The starting design is a 66-residue minibinder that lays two helices against SmtB, an HTH-type transcriptional repressor from Brevibacterium. All structures and outcomes described here are computed, and none was measured in an experiment.

Target sequence: MRMARDAYPHLKFDDNGEPCIPDDLTDAQAIELTADIFKVLATPSRLRILLALSHSPLTVSELVLLTNLSQPLVSQHLRTLRNQRLVSVKRSGREAHYEVTDHHVTHIIQDALAHSAELCD

Starting design: SAAVRHLRRKIDIFRAYIRTVERGMRQNGGGHAERLRKAIANARESIRELQRRLRAQQRLDRAAAQ

Structure prediction before any mutation:
Amino acid sequence: MRMARDAYPHLKFDDNGEPCIPDDLTDAQAIELTADIFKVLATPSRLRILLALSHSPLTVSELVLLTNLSQPLVSQHLRTLRNQRLVSVKRSGREAHYEVTDHHVTHIIQDALAHSAELCD
Amino acid sequence: SAAVRHLRRKIDIFRAYIRTVERGMRQNGGGHAERLRKAIANARESIRELQRRLRAQQRLDRAAAQ
């Protein structure tokens, strides 16, 4: 099915003008991209960092403070998250601060955590 | 209902986030206070929105039970 670009301005389109939306759950590209997101999220330390960033940009020192992870580990995970385009870095004042590039990911984590808490009760 | 329970748990998660940030501010003596206070303020705003959604869902649940 072909759709007009003006009707769906938030969609990506390929070189032929077709939207890059999945036709169904077997669309290999969409499924692989989704699986890659979950692979990044499958590390508890990265989940803690992303949850800490849910409500404000933070520096490495602030992330260490909120997560109780070591600074080398926080720095390592931030590099991974930057490489996966899940966080970005901006310089403000004396230190760089990190922010989530797309809060849909933090919402997924928050919903999963809410569901997991129900299972533990 | 499942929807009401989910909204309540999200509120609880954001409250736990606020407690975590408040503990961090006490431990640091205020060296990061501006961003941490902003994080708390943003989390509180999210809680208010979730509370509005919770009340709306409770009304829907009561109407469906009539």
């Amino acid at each position: 099915m072909r759709m007009a670009r003006d009707a769906y301005p938030h969609l990506k389109f390929d070189d032929n003008g077709e939207p890059c939306i999945p036709d169904d759950l077997t669309d290999a590209q969409a499924i692989e991209l989704t699986a890659d997101i979950f692979k990044v999220l499958a590390t508890p330390s990265r989940l803690r960092i992303l949850l800490a960033l849910s409500h404000s940009p933070l520096t490495v020192s602030e992330l260490v403070l909120l997560t109780n992870l070591s600074q080398p580990l926080v720095s390592q995970h931030l590099r991974t998250l930057r490489n996966q385009r899940l966080v970005s870095v901006k310089r403000s004042g004396r230190e760089a601060h990190y922010e989530v590039t797309d809060h849909h990911v933090t919402h997924i984590i928050q919903d999963a955590l809410a569901h997991s808490a129900e299972l533990c009760d | 209902s499942a929807a009401v329970r989910h909204l309540r748990r999200k509120i609880d998660i954001f409250r736990a986030y606020i407690r975590t940030v408040e503990r961090g501010m006490r431990q640091n003596g205020g060296g990061h206070a501006e961003r941490l206070r902003k994080a708390i303020a943003n989390a509180r705003e999210s809680i208010r929105e979730l509370q509005r959604r919770l009340r709306a869902q409770q009304r829907l649940d009561r109407a469906a039970a009539q």

On the binder's first helix, H6, R9, K10 and I13 meet the target between D111 and D121, while F14, Y17 and V21 cover target Q110, H55, A52 and L66. Binder N28, in the connecting loop, rests on target L65. The second helix brings H32, R35 and L36 to target E62, and N42 and A43 to target H55. This is the initial working design, and each mutant is made from and compared with the working design of the moment.

R35E renders the binder far less sticky toward the target in the model. Binder R35 lies against target L58 and forms a salt bridge with target E62, whereas the mutant has no reliable pose. Glutamate puts a negative charge beside another, so repulsion is a likely contributor.

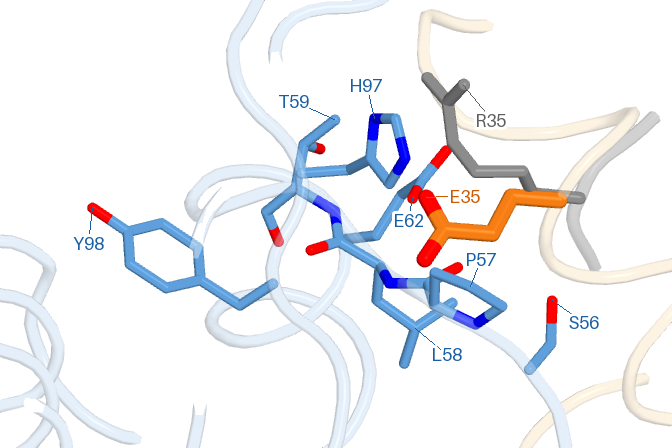
R35E laid onto the working design's pose near target L58 and E62, with the old side chain gray, the new one orange and target residues blue. Here and below, any dashes link polar atoms that lie close in one sampled model; the discussion ignores those that don't recur across predictions.

According to the structural model, R23F with A39T greatly decreases binding. Originally, binder R23 only grazes target L66, and binder A39 grazes target H55 and S56. The mutant cannot be placed with confidence, and such light starting contacts do not explain the loss or show which mutation causes it.

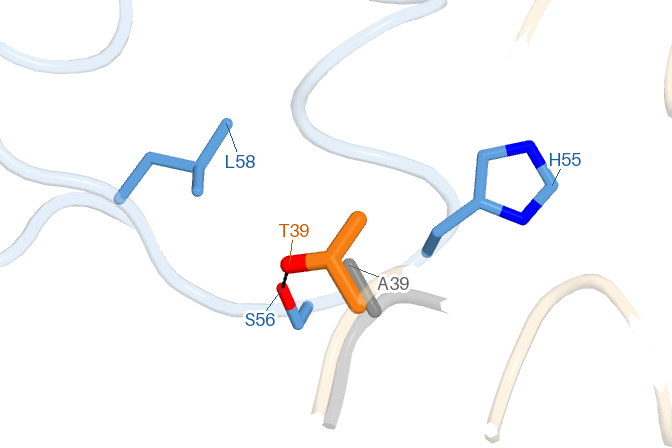
A39T beside target H55, S56 and L58.

In the mutant carrying R35Y and A43T, predicted recognition of the target is far poorer. Tyrosine lacks the charge that pairs R35 with target E62, and threonine adds a branch where A43 sits against target H55. Either could unsettle the second helix, but no dependable pose emerges to tell them apart.

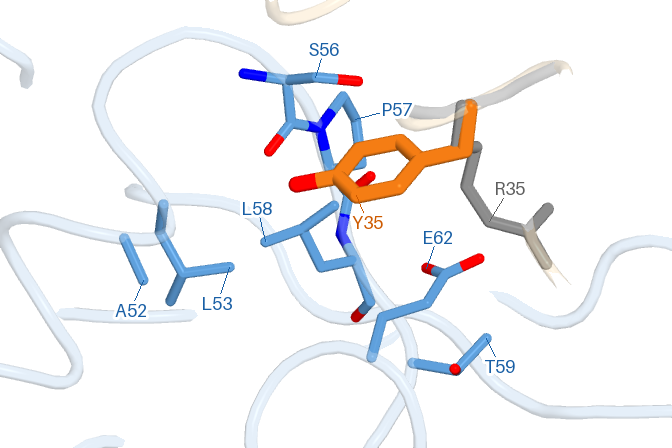
R35Y overlaid on the working design's pose, near target P57, L58 and E62.

A39L alone makes the modelled binder less sticky. The alanine's faint contact with target H55 and S56 might suggest room to fill, yet leucine leaves the binder's placement uncertain. The second helix may need a small residue here to approach that target loop.

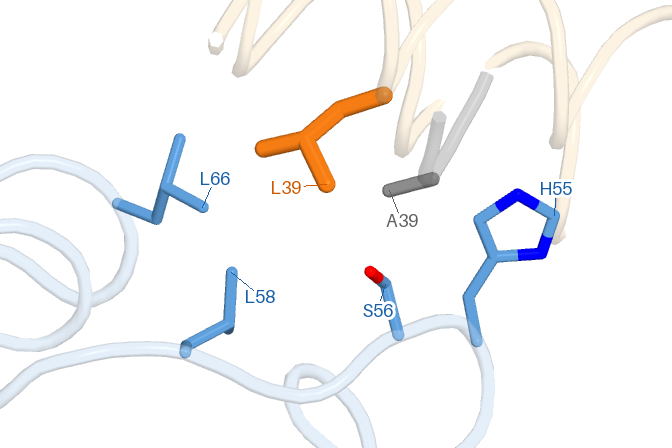
A39L with target H55, S56, L58 and L66.

H32R is predicted to decrease binding sharply. Binder H32, early in the second helix, nestles against target E62 and hydrogen-bonds to it. Arginine could in principle pair with that acid, but the mutant finds no convincing pose, suggesting that the compact ring matters more than added positive charge.

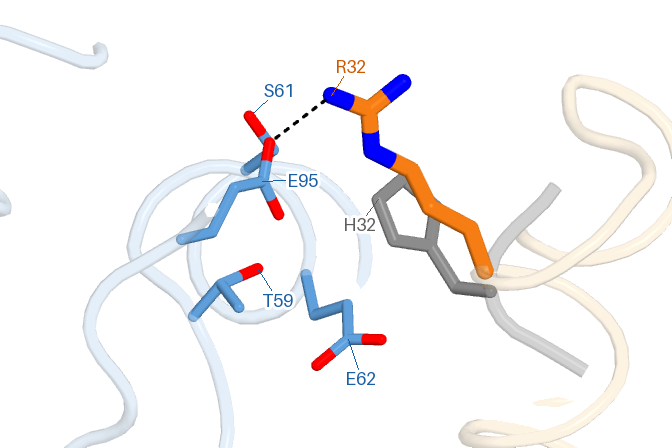
H32R near target T59, S61, E62 and E95.

With R9A and N42Y together, computed recognition is much poorer. Binder R9 runs along target A114, A117 and E118 and forms a salt bridge with D121, while binder N42 hydrogen-bonds to the backbone of target H55. Alanine gives up reach and charge, and tyrosine replaces a short amide with a large ring. The pose is unresolved, and neither mutation can be singled out.

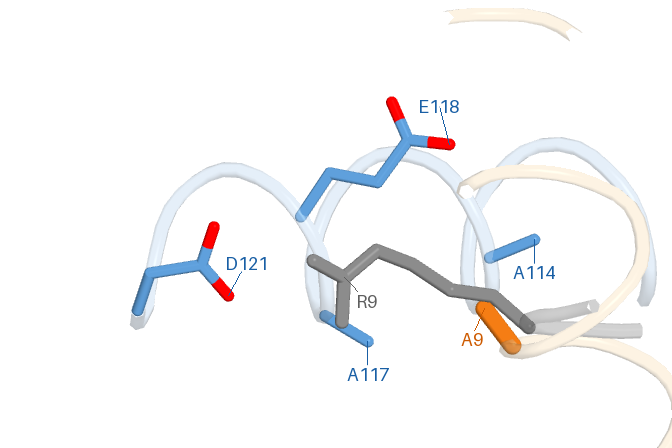
R9A beside target A114, A117, E118 and D121.

In the model, I13F leaves the binder much less sticky. I13, on the first helix, makes a hydrophobic contact with target L113 and A114. Phenylalanine is also hydrophobic, so the absence of a trustworthy pose probably reflects the size and flat shape of its ring.

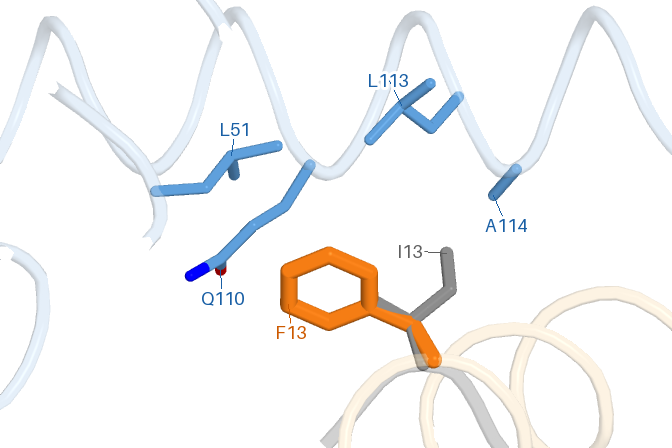
I13F among target L51, Q110, L113 and A114.

The structural model has R35K with S46N strongly decreasing binding. Lysine keeps the charge that R35 offers target E62, but is shorter and has fewer hydrogen-bond donors. Asparagine enlarges binder S46, which only brushes target H55. No firm placement is obtained, and the pair does not reveal each mutation's share.

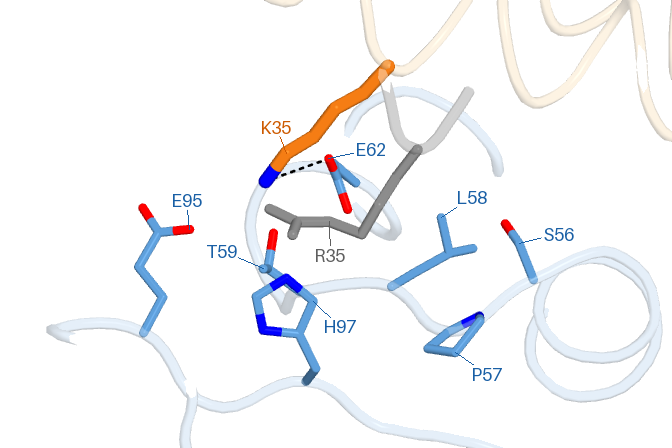
R35K near target L58, E62, E95 and H97.

In the mutant combining I13F and Y17N, recognition is expected to be far poorer. Binder Y17 rests on target A52 and H55 and hydrogen-bonds to the A52 backbone, a distance asparagine is unlikely to span. The new pose is uncertain, and since I13F alone already carries a large penalty, this says little about Y17N itself.

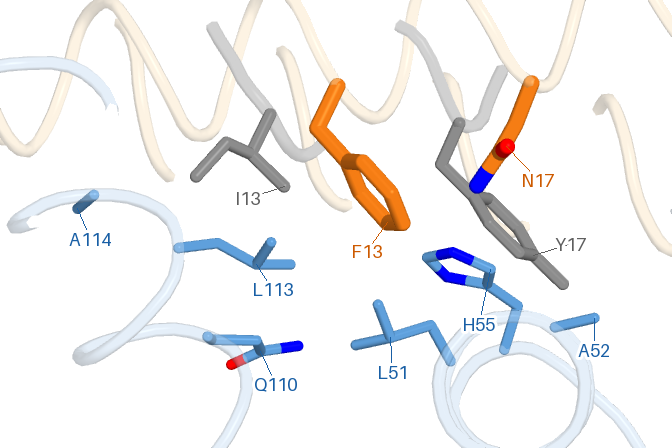
I13F and Y17N with target A52, H55, L113 and A114.

Y17W with N42Q renders the binder far less sticky in the prediction. Both original residues hydrogen-bond to the target's backbone, at A52 and H55 respectively. Tryptophan lacks the hydroxyl and glutamine is one carbon longer, so either might spoil a bond that needs precise geometry. There is no reliable pose to confirm this.

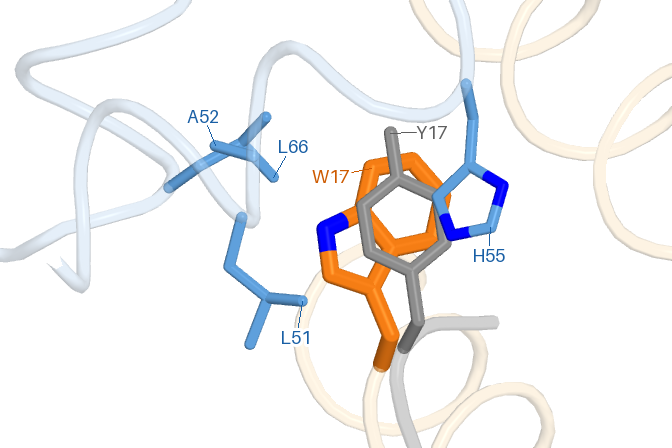
Y17W beside target L51, A52, H55 and L66.

According to the model, Y17Q with A39Q decreases binding by a wide margin. One glutamine removes the ring lying on target A52 and H55, and the other adds bulk near target S56, where leucine is also unfavorable. Both may contribute, though the mutant's contacts cannot be established.

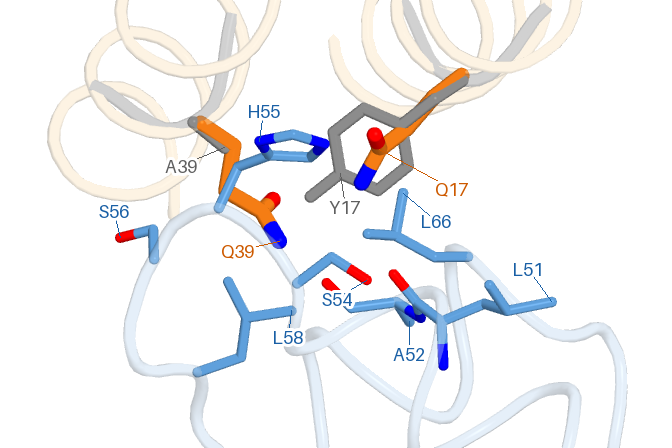
Y17Q and A39Q superimposed on the working design's pose, near target A52, H55 and S56.

In the R9W mutant, modelled recognition is far poorer. Tryptophan offers ample surface for target A114 and A117, but cannot replace the salt bridge to target D121, and the binder has no well-defined position. This acidic end of the target appears to suit a flexible, positively charged side chain.

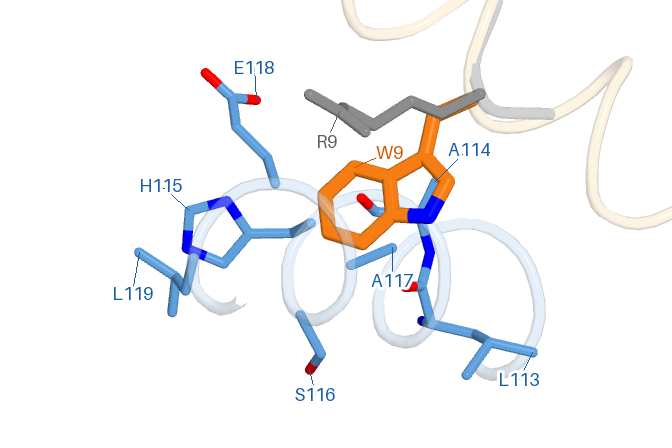
R9W laid onto the working design's pose, beside target A114, A117 and E118.

F14D with M25L makes the binder far stickier in the model. Binder F14 lies against target H55 and Q110, whereas D14 hydrogen-bonds to H55. Binder position 25 has no steady target contact as methionine or leucine, so any effect there is presumably indirect, perhaps through the first helix. Replacing a bulky ring with a small polar group may also help, but the two effects are not separated. Both mutations enter the working design.

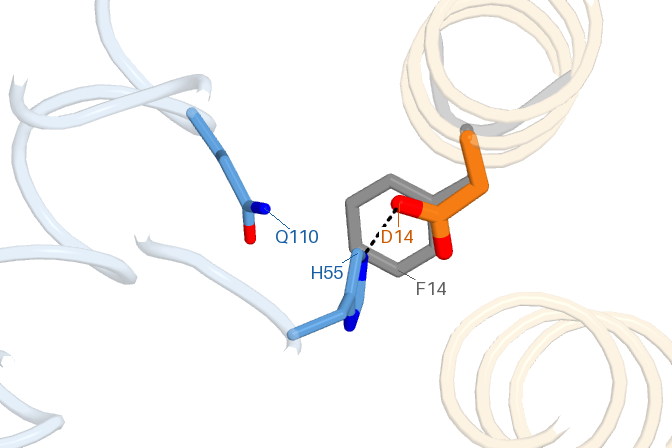
F14D with target H55 and Q110.

On this background, T20F with V21M greatly decreases predicted binding. Binder T20 and V21 both touch target L66, and their larger replacements reach target A52 as well. Meanwhile, binder R35 loses a hydrogen bond that it makes to target H97 in the working design. Extra bulk on the first helix may shift how the second sits, and the pair is not kept.

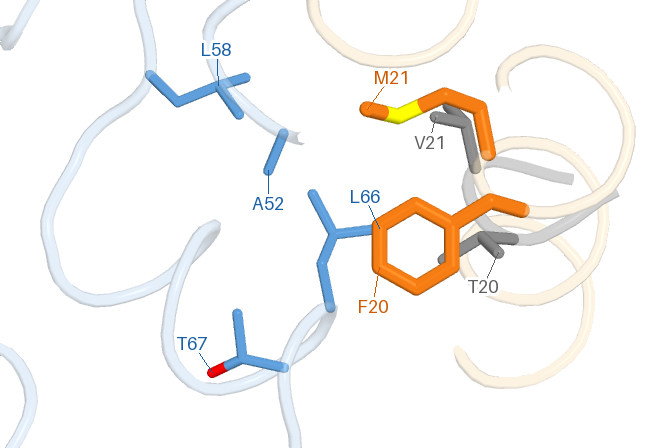
T20F and V21M near target A52, L58, L66 and T67.

In the N28V mutant, computed recognition is better. N28 in the binder's loop leans on target L65, while valine makes only glancing contact with it, so the contacts do not explain the gain. N28V joins F14D and M25L in the working design.

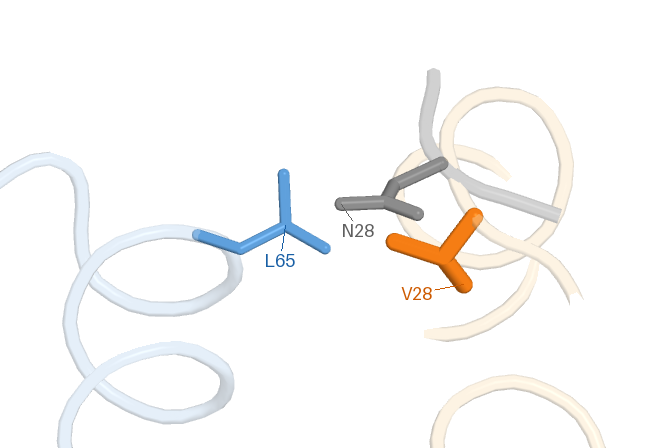
N28V beside target L65.

A39V renders the modelled binder less sticky. Valine presses against target S56, which alanine only skims, and binder R35 gains a hydrogen bond to the backbone of target P57. The added contacts bring no net benefit, consistent with larger residues at binder position 39 disturbing the fit along this loop.

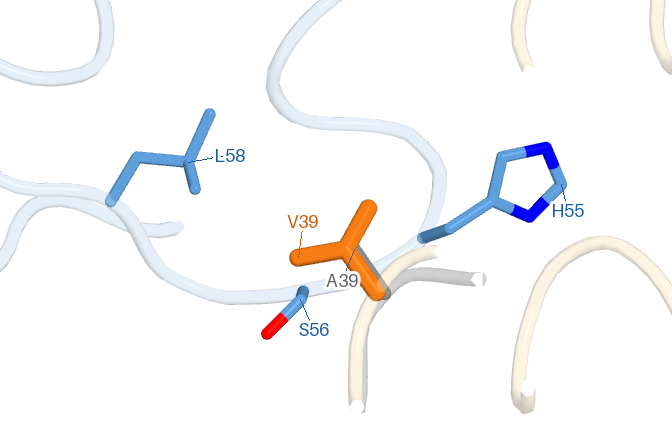
A39V with target H55, S56 and L58.

According to the structural model, R35K on its own decreases binding. Lysine retains the arginine's packing against target E62 and H97, its salt bridge to the former and its hydrogen bond to the latter. The contacts alone therefore give no explanation, although arginine's broad guanidinium group may bridge the two partners with better geometry.

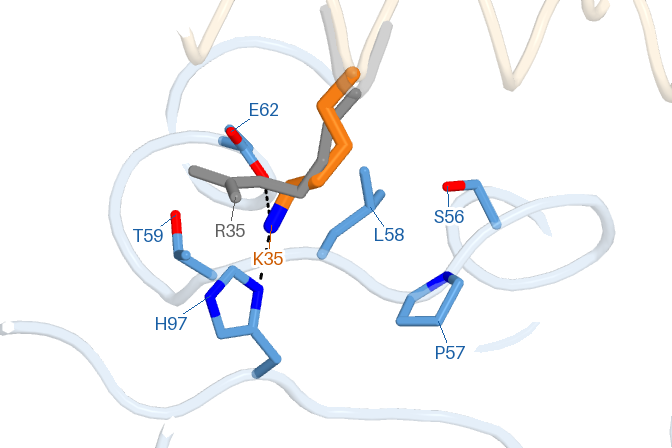
R35K beside target L58, E62 and H97.

With H6F and A39L, predicted recognition is far poorer. Binder F6 touches target D111 and A114 but loses the histidine's hydrogen bond to D111. Binder L39 contacts target H55, S56 and L58, and binder R35 gains a bond to the target's P57 backbone. A39L alone costs less in the starting design, which hints that H6F adds to the loss, though the backgrounds differ.

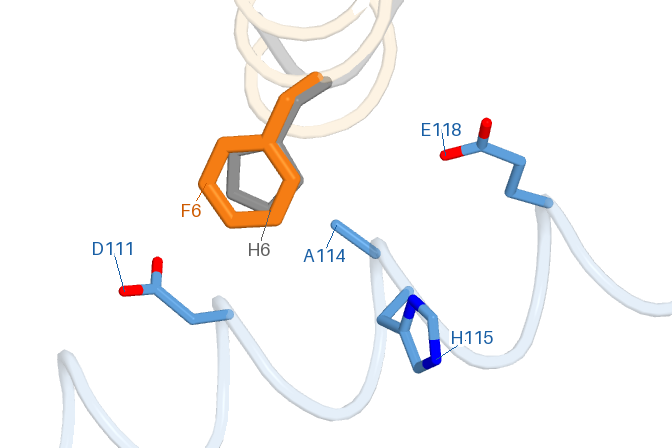
H6F near target D111, A114, H115 and E118.

D14T leaves the binder about as sticky as before in the model. Threonine gives up the aspartate's hydrogen bond to target H55 and scarcely contacts that residue. The bond thus seems dispensable, and the earlier gain may owe more to removing phenylalanine, to M25L or to both. The working design keeps D14.

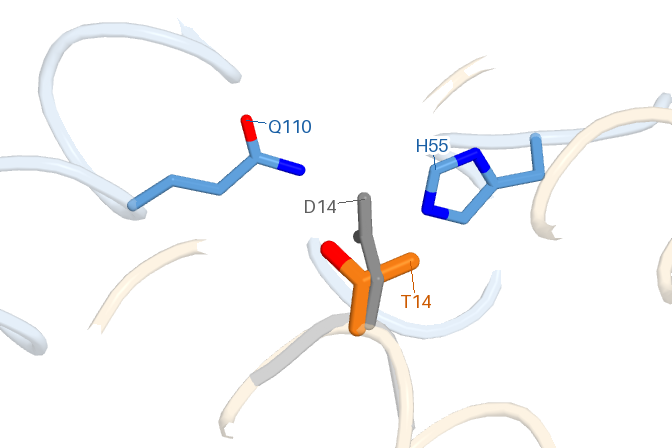
D14T with target H55 and Q110.

The best design of the series carries F14D, M25L and N28V. It has a confidently modelled interface and is predicted to bind far better than the start.

Final design: SAAVRHLRRKIDIDRAYIRTVERGLRQVGGGHAERLRKAIANARESIRELQRRLRAQQRLDRAAAQ

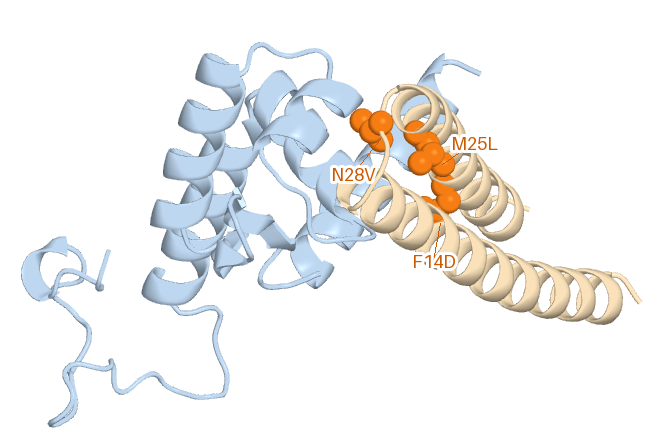
The whole final complex, with the target pale blue, the binder pale orange and the side chains changed by F14D, M25L and N28V as orange spheres.

The predictions favor a binder that meets the target's acidic patches with basic and hydrogen-bonding side chains: H6 and K10 for target D111, R9 for target D121, and H32 and R35 for target E62. Shape counts alongside charge, since histidine outperforms arginine at binder position 32, and arginine outperforms lysine at 35, where it also reaches target H97. Between these patches, the favored binder sets I13 on target L113 and A114, and T20 and V21 on target L66. Binder Y17 and N42 supply hydrogen bonds to the target's backbone, although both are varied only in double mutants.

Around target H55, the predictions favor small side chains, with alanine at binder position 39 and either aspartate or threonine at 14, accompanied by leucine at 25. Valine is preferred to asparagine at loop position 28. They argue against reversing the charge at binder position 35, placing aromatic rings at 9 or 13, and adding bulk at 39 or at 20 and 21 together, even when the larger residues touch more of the target.